# Reading an antibody interface with an AsnC/Lrp domain

The target is a bacterial protein containing the ligand-binding domain of an AsnC/Lrp transcription regulator. Its site spans helices, strands and loops, mixing several lysines with acidic, polar and hydrophobic side chains.

Target sequence: MIGLILLRLEAGKEEAVLAKIKDIKGVNKVQAVFGRWDLVATVEAQDLNALTSLVIKNIRAIDGVSATETLVSTAL

The binder is an antibody Fv, starting from these heavy and light variable domains: VH: QVQLVQSGAEVKKPGASVKVSCKASGYTFTNYDIHWVRQAPGQGLEWMGYIDPEYDTTKYNEKFKGKATMTSDTSASTAYMELSSLRSDDTAVYYCARDTFDTFLLDYWGQGTTVTVSS VL: DIVMTQSPSTLSASVGDRVTITCKASQSIGDLLAWYQQKPGKAPKLLISDADKLESGVPSRFSGSGSGTEFTLTISSLQPDDFATYFCQQYLIRPLTFGQGTKLEIK

Predicted structure:
Amino acid sequence: MIGLILLRLEAGKEEAVLAKIKDIKGVNKVQAVFGRWDLVATVEAQDLNALTSLVIKNIRAIDGVSATETLVSTAL
Amino acid sequence: QVQLVQSGAEVKKPGASVKVSCKASGYTFTNYDIHWVRQAPGQGLEWMGYIDPEYDTTKYNEKFKGKATMTSDTSASTAYMELSSLRSDDTAVYYCARDTFDTFLLDYWGQGTTVTVSS
Amino acid sequence: DIVMTQSPSTLSASVGDRVTITCKASQSIGDLLAWYQQKPGKAPKLLISDADKLESGVPSRFSGSGSGTEFTLTISSLQPDDFATYFCQQYLIRPLTFGQGTKLEIK
């Protein structure tokens, strides 16, 4: 499944977090954005539980990540 | 049951190359990455990189770029690692290992292949 | 790269002893730490994943703890089969990195 992870970063840590996020398994793409969020990561995981675990255990473990929000696709 | 079986020991002269194989069984080969790890005599473990057999893509530890080339043959469920321009400090045991679908945890390992480089 | 540092490098102990091996990461890895056991001439064997999750078939005398940057492996009552070299490893980010190893020897 594919998720979009919105990240807010501590000031001055943007380049360091970007470099580390790219090297986490399942992270396919990371883009810098303007607005309330600093990065958007496109993430592939086996299921919703694995996606949630990746966010909580892997992404939030990186120094400089202050907040995250997880968006998953839904069928319309 | 998951099993990784590697090719046998190799003795090479400096300047030669060697290709080590890692045949996988007991799981869907394309669903998991195959990592390569080396262990020089009396030393620790060094991660060399991996191949993703689904997309035929590789990631190398910077230390081994230009030294190691990782490939796979999906029809044979086999990963390969070739070492070029061998030197005596390339003497080591080389392991293949499988990760998990969602993490880089190395849960299953091959038996290792000893490569000896001597003049 | 995340540097993984183990202590001690060598540990001498007797059957029945409680032993503790430590592993420090140069930056936070959350709980994405594995412990391996390696006997001479053999591949590493996975003992513990996620810092504290015992792998199937591993004796309950093995336990792991820690998060962030500091981790421990404990063997509560050492058995003859436990004399080996132990490695920690982070698997949060590439490149994957291992501790230098701790050789556990008979006293």

Residues are numbered sequentially along each chain, without an antibody numbering scheme. All structures and outcomes here are a model's predictions, untested by experiment. Each variant is made from the best design so far and compared with it.

## The heavy CDR3 loop

Problem: What happens when heavy D102L replaces an acid with a hydrophobic side chain?

Solution: The variant is predicted to bind far worse. Heavy Asp102 hydrogen-bonds to the backbone of target Gln46 and rests against target Ala50. Leucine's side chain cannot make that bond, a plausible reason the model finds no reliable placement.

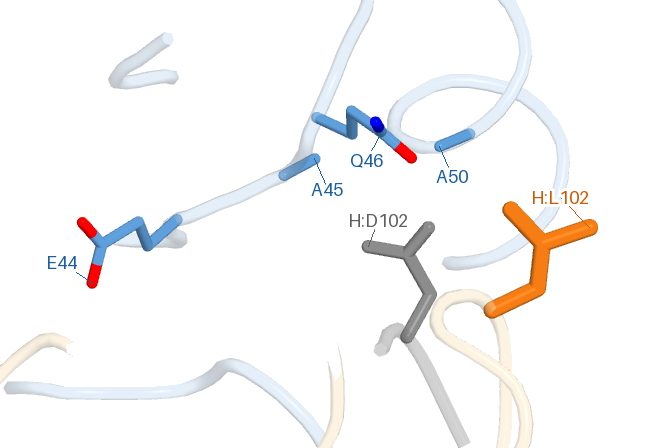
Heavy D102L, with the old side chain gray, the new one orange, and target Glu44, Ala45, Gln46 and Ala50 blue. Each close-up shows one of several predicted models, with close polar atoms joined by dashes; the discussion ignores those that don't recur across predictions.

Problem: How does a long, positive side chain fare in heavy T100K?

Solution: Predicted binding suffers badly. Heavy Thr100 hydrogen-bonds through its backbone to target Lys25. The variant's arrangement is uncertain, but the added charge may disfavor a loop that receives a lysine.

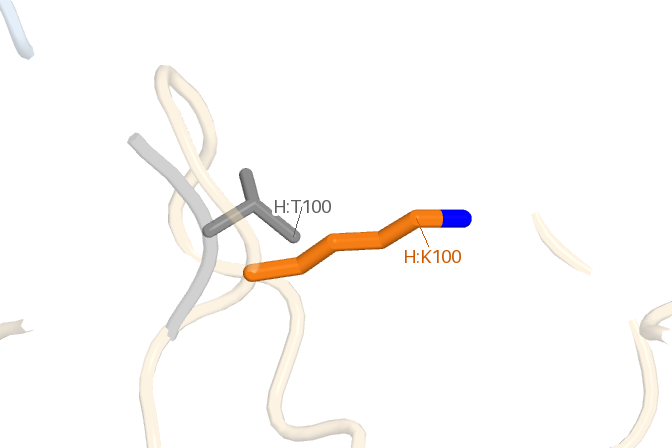
Heavy T100K laid onto the earlier design's pose, with no target residue close enough to draw.

Problem: Heavy D99E keeps the charge and adds a methylene group. What follows?

Solution: The edit is predicted to impair binding. Heavy Asp99 forms a salt bridge with target Lys25, whereas the glutamate variant cannot be placed with confidence. The acid's reach probably matters as well as its charge.

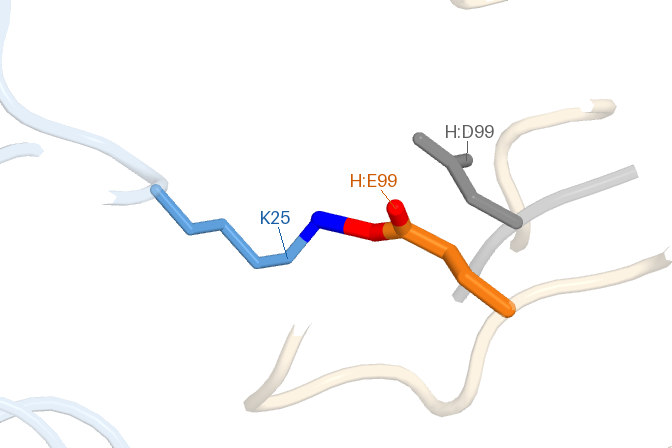
Heavy D99E with target Lys25.

## Light CDR3 and heavy CDR2

Problem: What does a polar amide do in light I93Q?

Solution: By the model, this variant is less likely to bind. Light Ile93, in CDR3, lies against target Lys20, Asp23 and Ile24. Glutamine yields no dependable structure, and may suit the nonpolar parts of those residues less well.

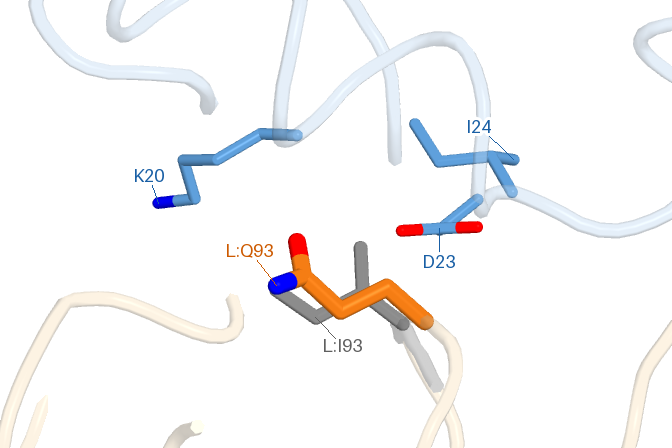
Light I93Q with target Lys20, Asp23 and Ile24.

Problem: What comes of trading a ring for a positive charge in heavy Y55K?

Solution: The edit is predicted to improve binding and is carried forward. Heavy Tyr55, in CDR2, has no consistent contact with the target, while lysine forms a salt bridge with target Glu44. Pairing with this acid on a strand probably explains the gain.

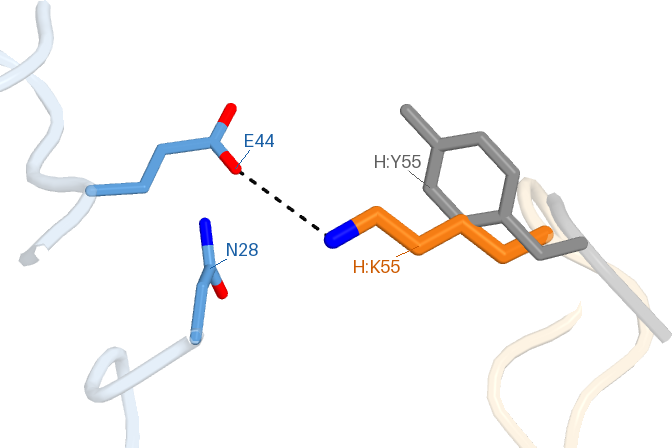
Heavy Y55K with target Asn28 and Glu44.

Problem: How does lysine fare in light CDR3, as I93K?

Solution: Binding is predicted to be far worse. The packing of light Ile93 against target Lys20, Asp23 and Ile24 gives way to an uncertain pose. Lysine lacks isoleucine's compact hydrophobic shape and might also repel target Lys20.

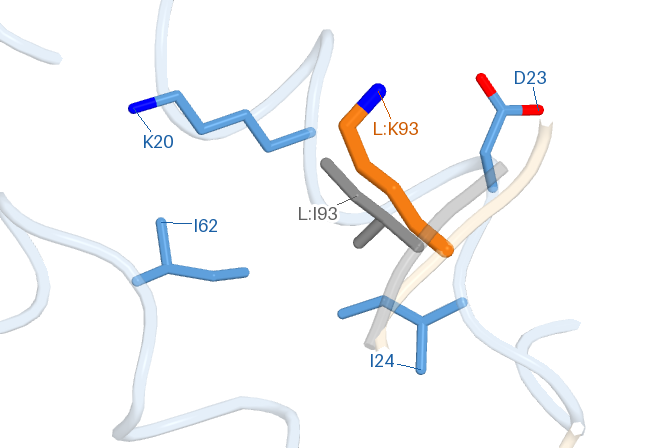
Light I93K with target Lys20, Asp23, Ile24 and Ile62.

## Where the two CDR3 loops meet the target

Problem: What is the effect of shrinking a side chain with heavy F101V?

Solution: This variant is predicted to bind better and becomes the best design so far. Both residues touch target Gln46 and make a backbone hydrogen bond to target Lys25, so the contacts do not explain the gain.

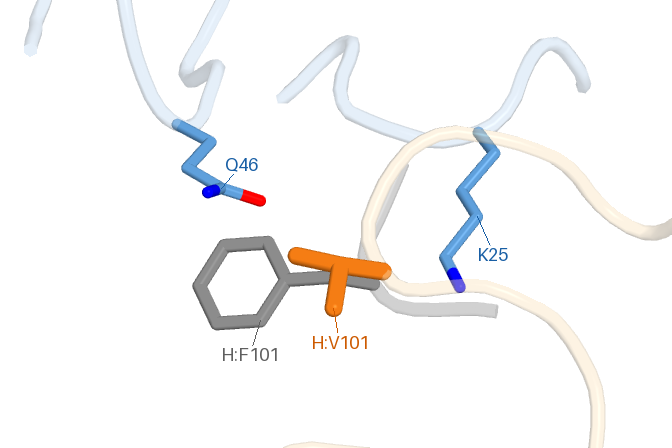
Heavy F101V with target Lys25 and Gln46.

Problem: And what of enlarging one with light L92F?

Solution: The model makes binding more likely, and the edit is kept. Light Leu92 leans on target Asn58. Phenylalanine retains that contact, adds a backbone hydrogen bond to the same residue and reaches target Ala61 and Ile62. The broader hydrophobic coverage seems to outweigh light Ile93 losing touch with target Ile24.

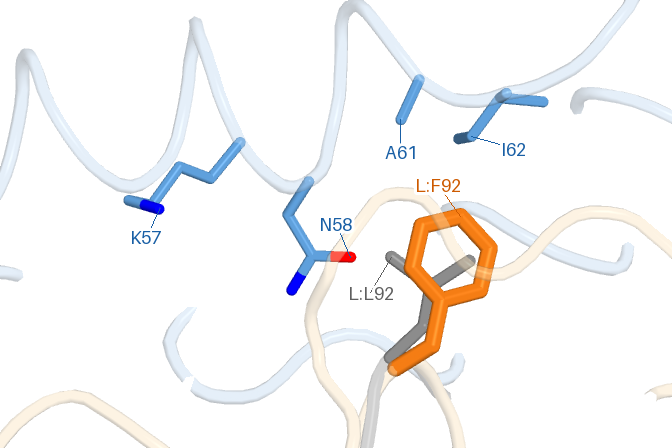
Light L92F with target Lys57, Asn58, Ala61 and Ile62.

Problem: Heavy T103Y puts a hydroxyl on a much larger frame. How does it do?

Solution: It is predicted to impair binding severely. Heavy Thr103 makes a backbone hydrogen bond to target Lys25, while tyrosine bonds to target Ser53 instead. The new bond appears to be poor compensation for a looser hold on the lysine.

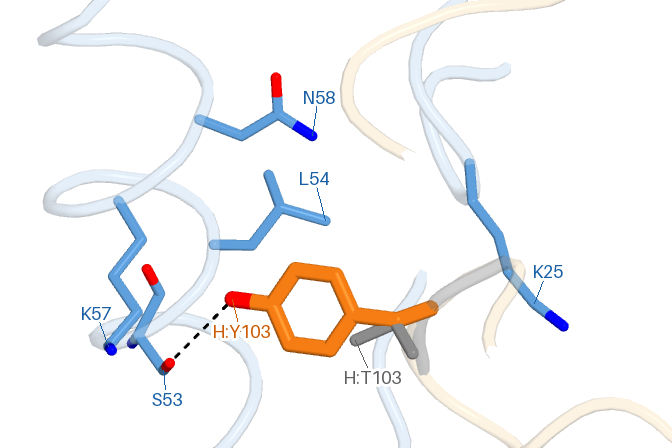
Heavy T103Y with target Lys25, Ser53, Leu54, Lys57 and Asn58.

## The light chain near target Lys20

Problem: What does a small polar residue bring in light I93S?

Solution: The variant is much less likely to bind, by the model. Light Ile93 now contacts target Lys20 and Asp23, and serine keeps only the latter. Light Gln27 also loses its hydrogen bond to target Lys20, light Leu32 its contact with target Asn58, and light Phe92 its contact with target Ile62. Isoleucine may therefore help seat the surrounding light chain.

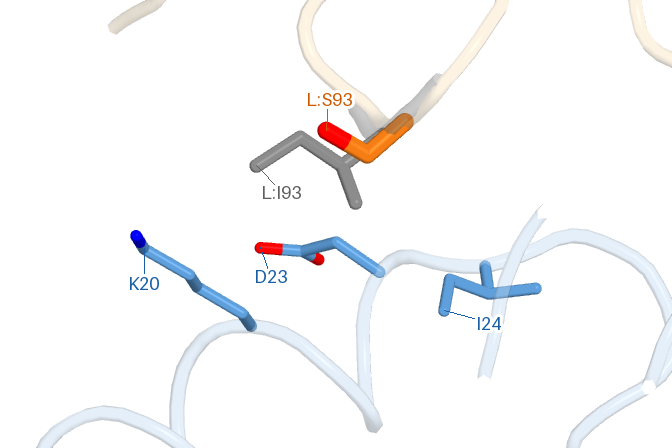
Light I93S with target Lys20, Asp23 and Ile24.

Problem: How does the design respond to light Q27R, in CDR1?

Solution: It is predicted to bind far worse. The hydrogen bond from light Gln27 to target Lys20 is replaced by two neighboring positive charges. Their repulsion may shift the interface, since heavy Val101 loses its bond to target Lys25, and light Leu32 and Phe92 part from target Asn58 and Ile62, respectively.

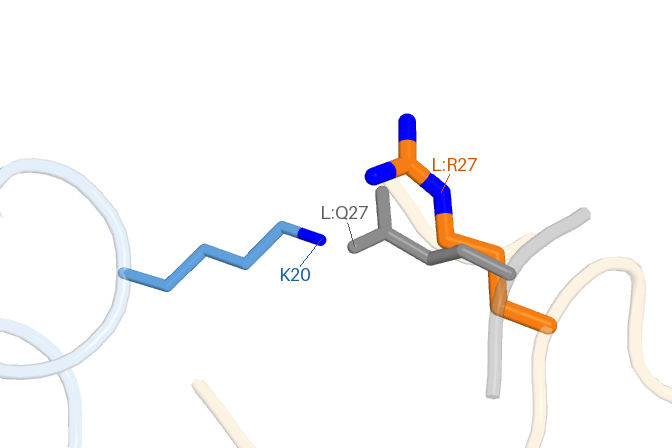
Light Q27R with target Lys20.

## Around target Lys25

Problem: What does adding a hydroxyl through heavy F104Y change?

Solution: Predicted binding stays about the same, and the edit is not kept. Either ring in this CDR3 position lies against target Ile24 and Lys25, suggesting room for the hydroxyl. Light Lys53 comes near the like-charged target Lys57, with no evident net cost.

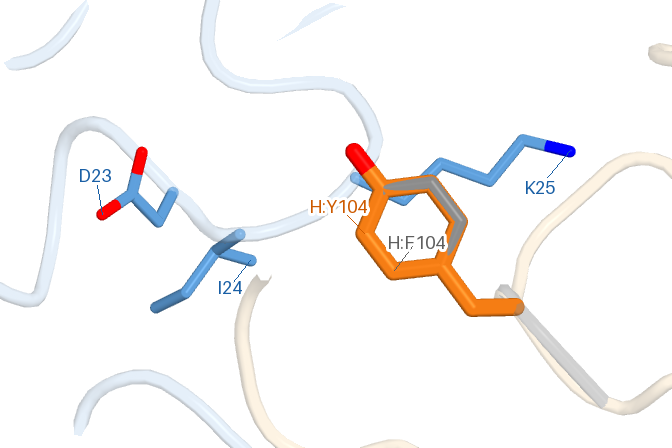
Heavy F104Y with target Asp23, Ile24 and Lys25.

Problem: Heavy D99N keeps the shape and removes the charge. What results?

Solution: The variant is predicted to bind worse. The salt bridge to target Lys25 dwindles to a glancing contact, and heavy Thr100, Val101 and Thr103 lose their backbone bonds to that lysine, although heavy Asp102 gains packing against target Gln46. Heavy Asp99 probably holds the lysine where the loop's backbone can reach it.

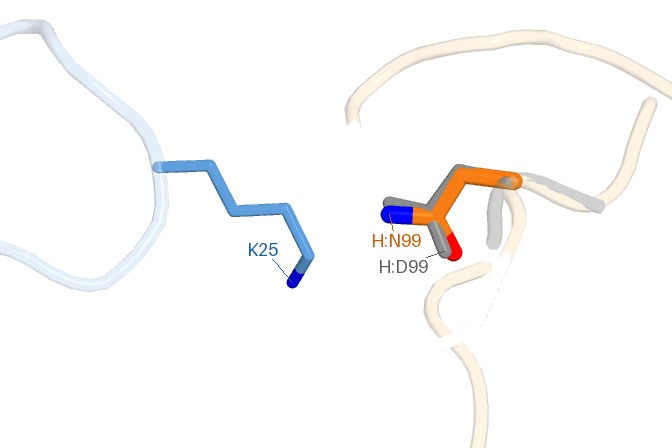
Heavy D99N with target Lys25.

Problem: How does a branched side chain compare with a ring in heavy F104I?

Solution: Binding becomes far less likely, by the model. Heavy Phe104 covers target Ile24 and Lys25, but the isoleucine variant has no trustworthy pose. Since tyrosine is tolerated, a broad aromatic face seems to matter beyond hydrophobicity alone.

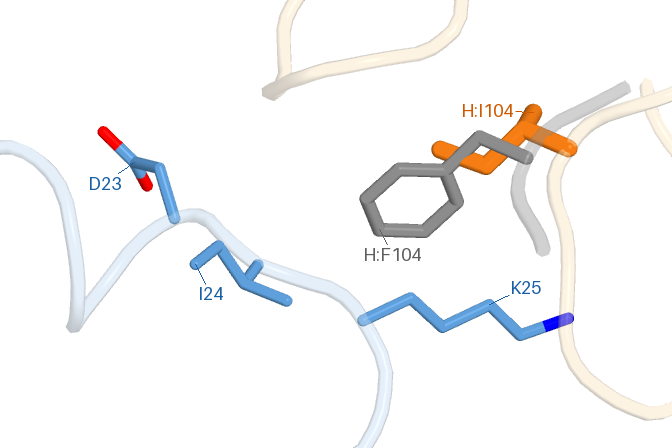
Heavy F104I with target Asp23, Ile24 and Lys25.

## The light chain against the helices

Problem: What about the opposite exchange, light I93F?

Solution: This edit is predicted to impair binding greatly. Phenylalanine keeps isoleucine's contacts with target Lys20 and Asp23 and adds target Ile24, so the contacts leave the result unexplained. Touching more residues need not mean fitting better.

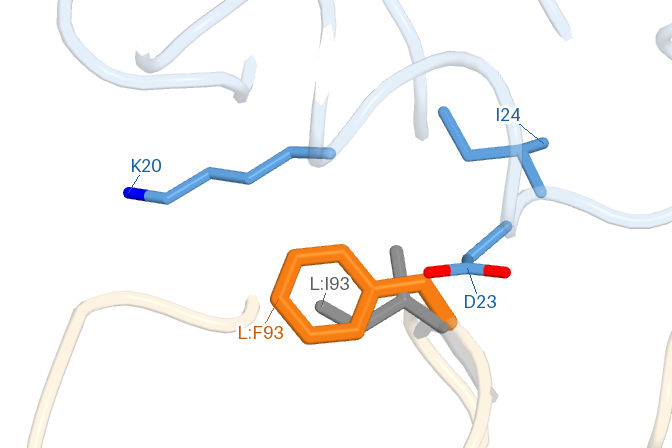
Light I93F with target Lys20, Asp23 and Ile24.

Problem: What happens when light L32E puts another acid in CDR1?

Solution: Far worse binding is predicted. Light Leu32 sits against target Lys57 and Asn58. Glutamate hydrogen-bonds to the asparagine but forms no salt bridge with the lysine. Light Phe92 loses target Ala61 and Ile62, and heavy Val101 loses its bond to target Lys25, suggesting that leucine supports the wider fit.

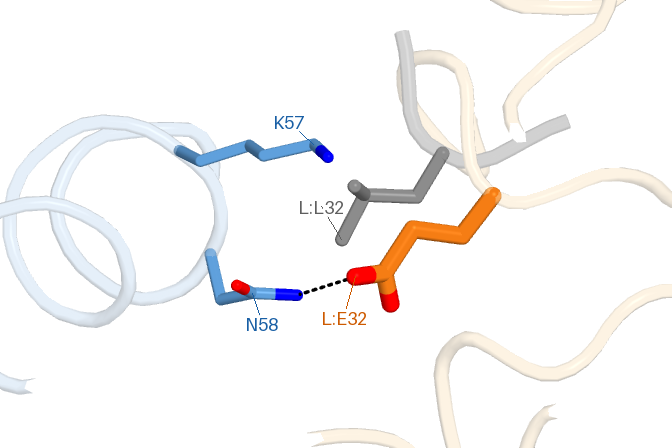
Light L32E with target Lys57 and Asn58.

## Beside target Gln46

Problem: How does a charged side chain fare in heavy V101K?

Solution: Predicted binding is essentially unchanged, so valine stays. Lysine still touches target Gln46 but loses the backbone bond to target Lys25. New packing between heavy Asp102 and target Gln46 may offset that loss.

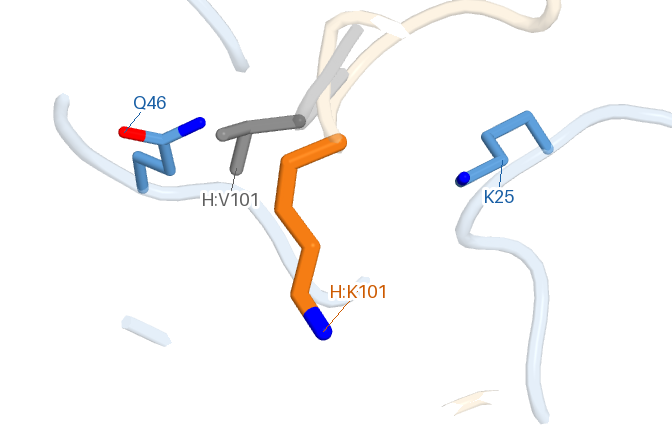
Heavy V101K with target Lys25 and Gln46.

## The whole interface

The best design overall combines heavy Y55K/F101V with light L92F. It is predicted to bind far better than the start, with a confidently modelled interface.

Final sequence: VH: QVQLVQSGAEVKKPGASVKVSCKASGYTFTNYDIHWVRQAPGQGLEWMGYIDPEKDTTKYNEKFKGKATMTSDTSASTAYMELSSLRSDDTAVYYCARDTVDTFLLDYWGQGTTVTVSS VL: DIVMTQSPSTLSASVGDRVTITCKASQSIGDLLAWYQQKPGKAPKLLISDADKLESGVPSRFSGSGSGTEFTLTISSLQPDDFATYFCQQYFIRPLTFGQGTKLEIK

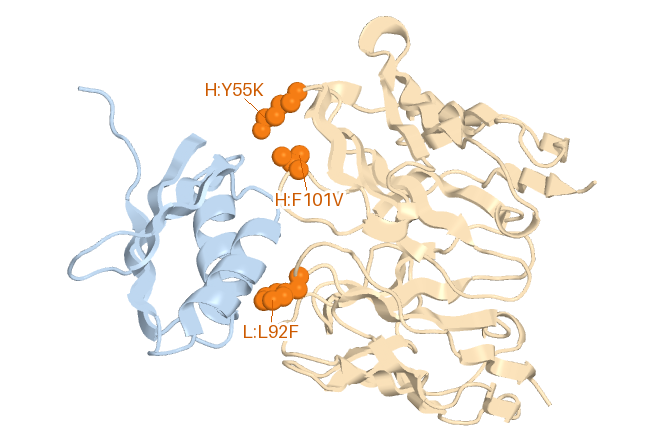
The final complex, with the target pale blue, the binder pale orange and the side chains that differ from the start as orange spheres.

The predictions favor a binder that surrounds target Lys25 with salt bridges from heavy Asp33 and Asp99, backbone bonds from heavy CDR3 and an aromatic ring at heavy position 104. Nearby, they favor heavy Asp102 against the backbone of target Gln46 and heavy Lys55 opposite target Glu44. Heavy position 101 is more permissive, with valine preferred to phenylalanine and lysine doing about as well as valine.

On the light chain, they favor hydrophobic packing from Leu32, an aromatic ring at position 92, compact Ile93 and a neutral hydrogen-bonding Gln27. Light Asp31 and Asp50 pair with target Lys57, and light Arg94 with target Asp23, though these pairs, like that of heavy Asp33, go untested by any edit.

The model disfavors lengthening or neutralizing heavy Asp99, making heavy Asp102 hydrophobic, and putting large side chains in place of heavy Thr100 or Thr103. It also argues against positive charge beside target Lys20, an acid at light position 32, and a polar, charged or aromatic replacement for light Ile93.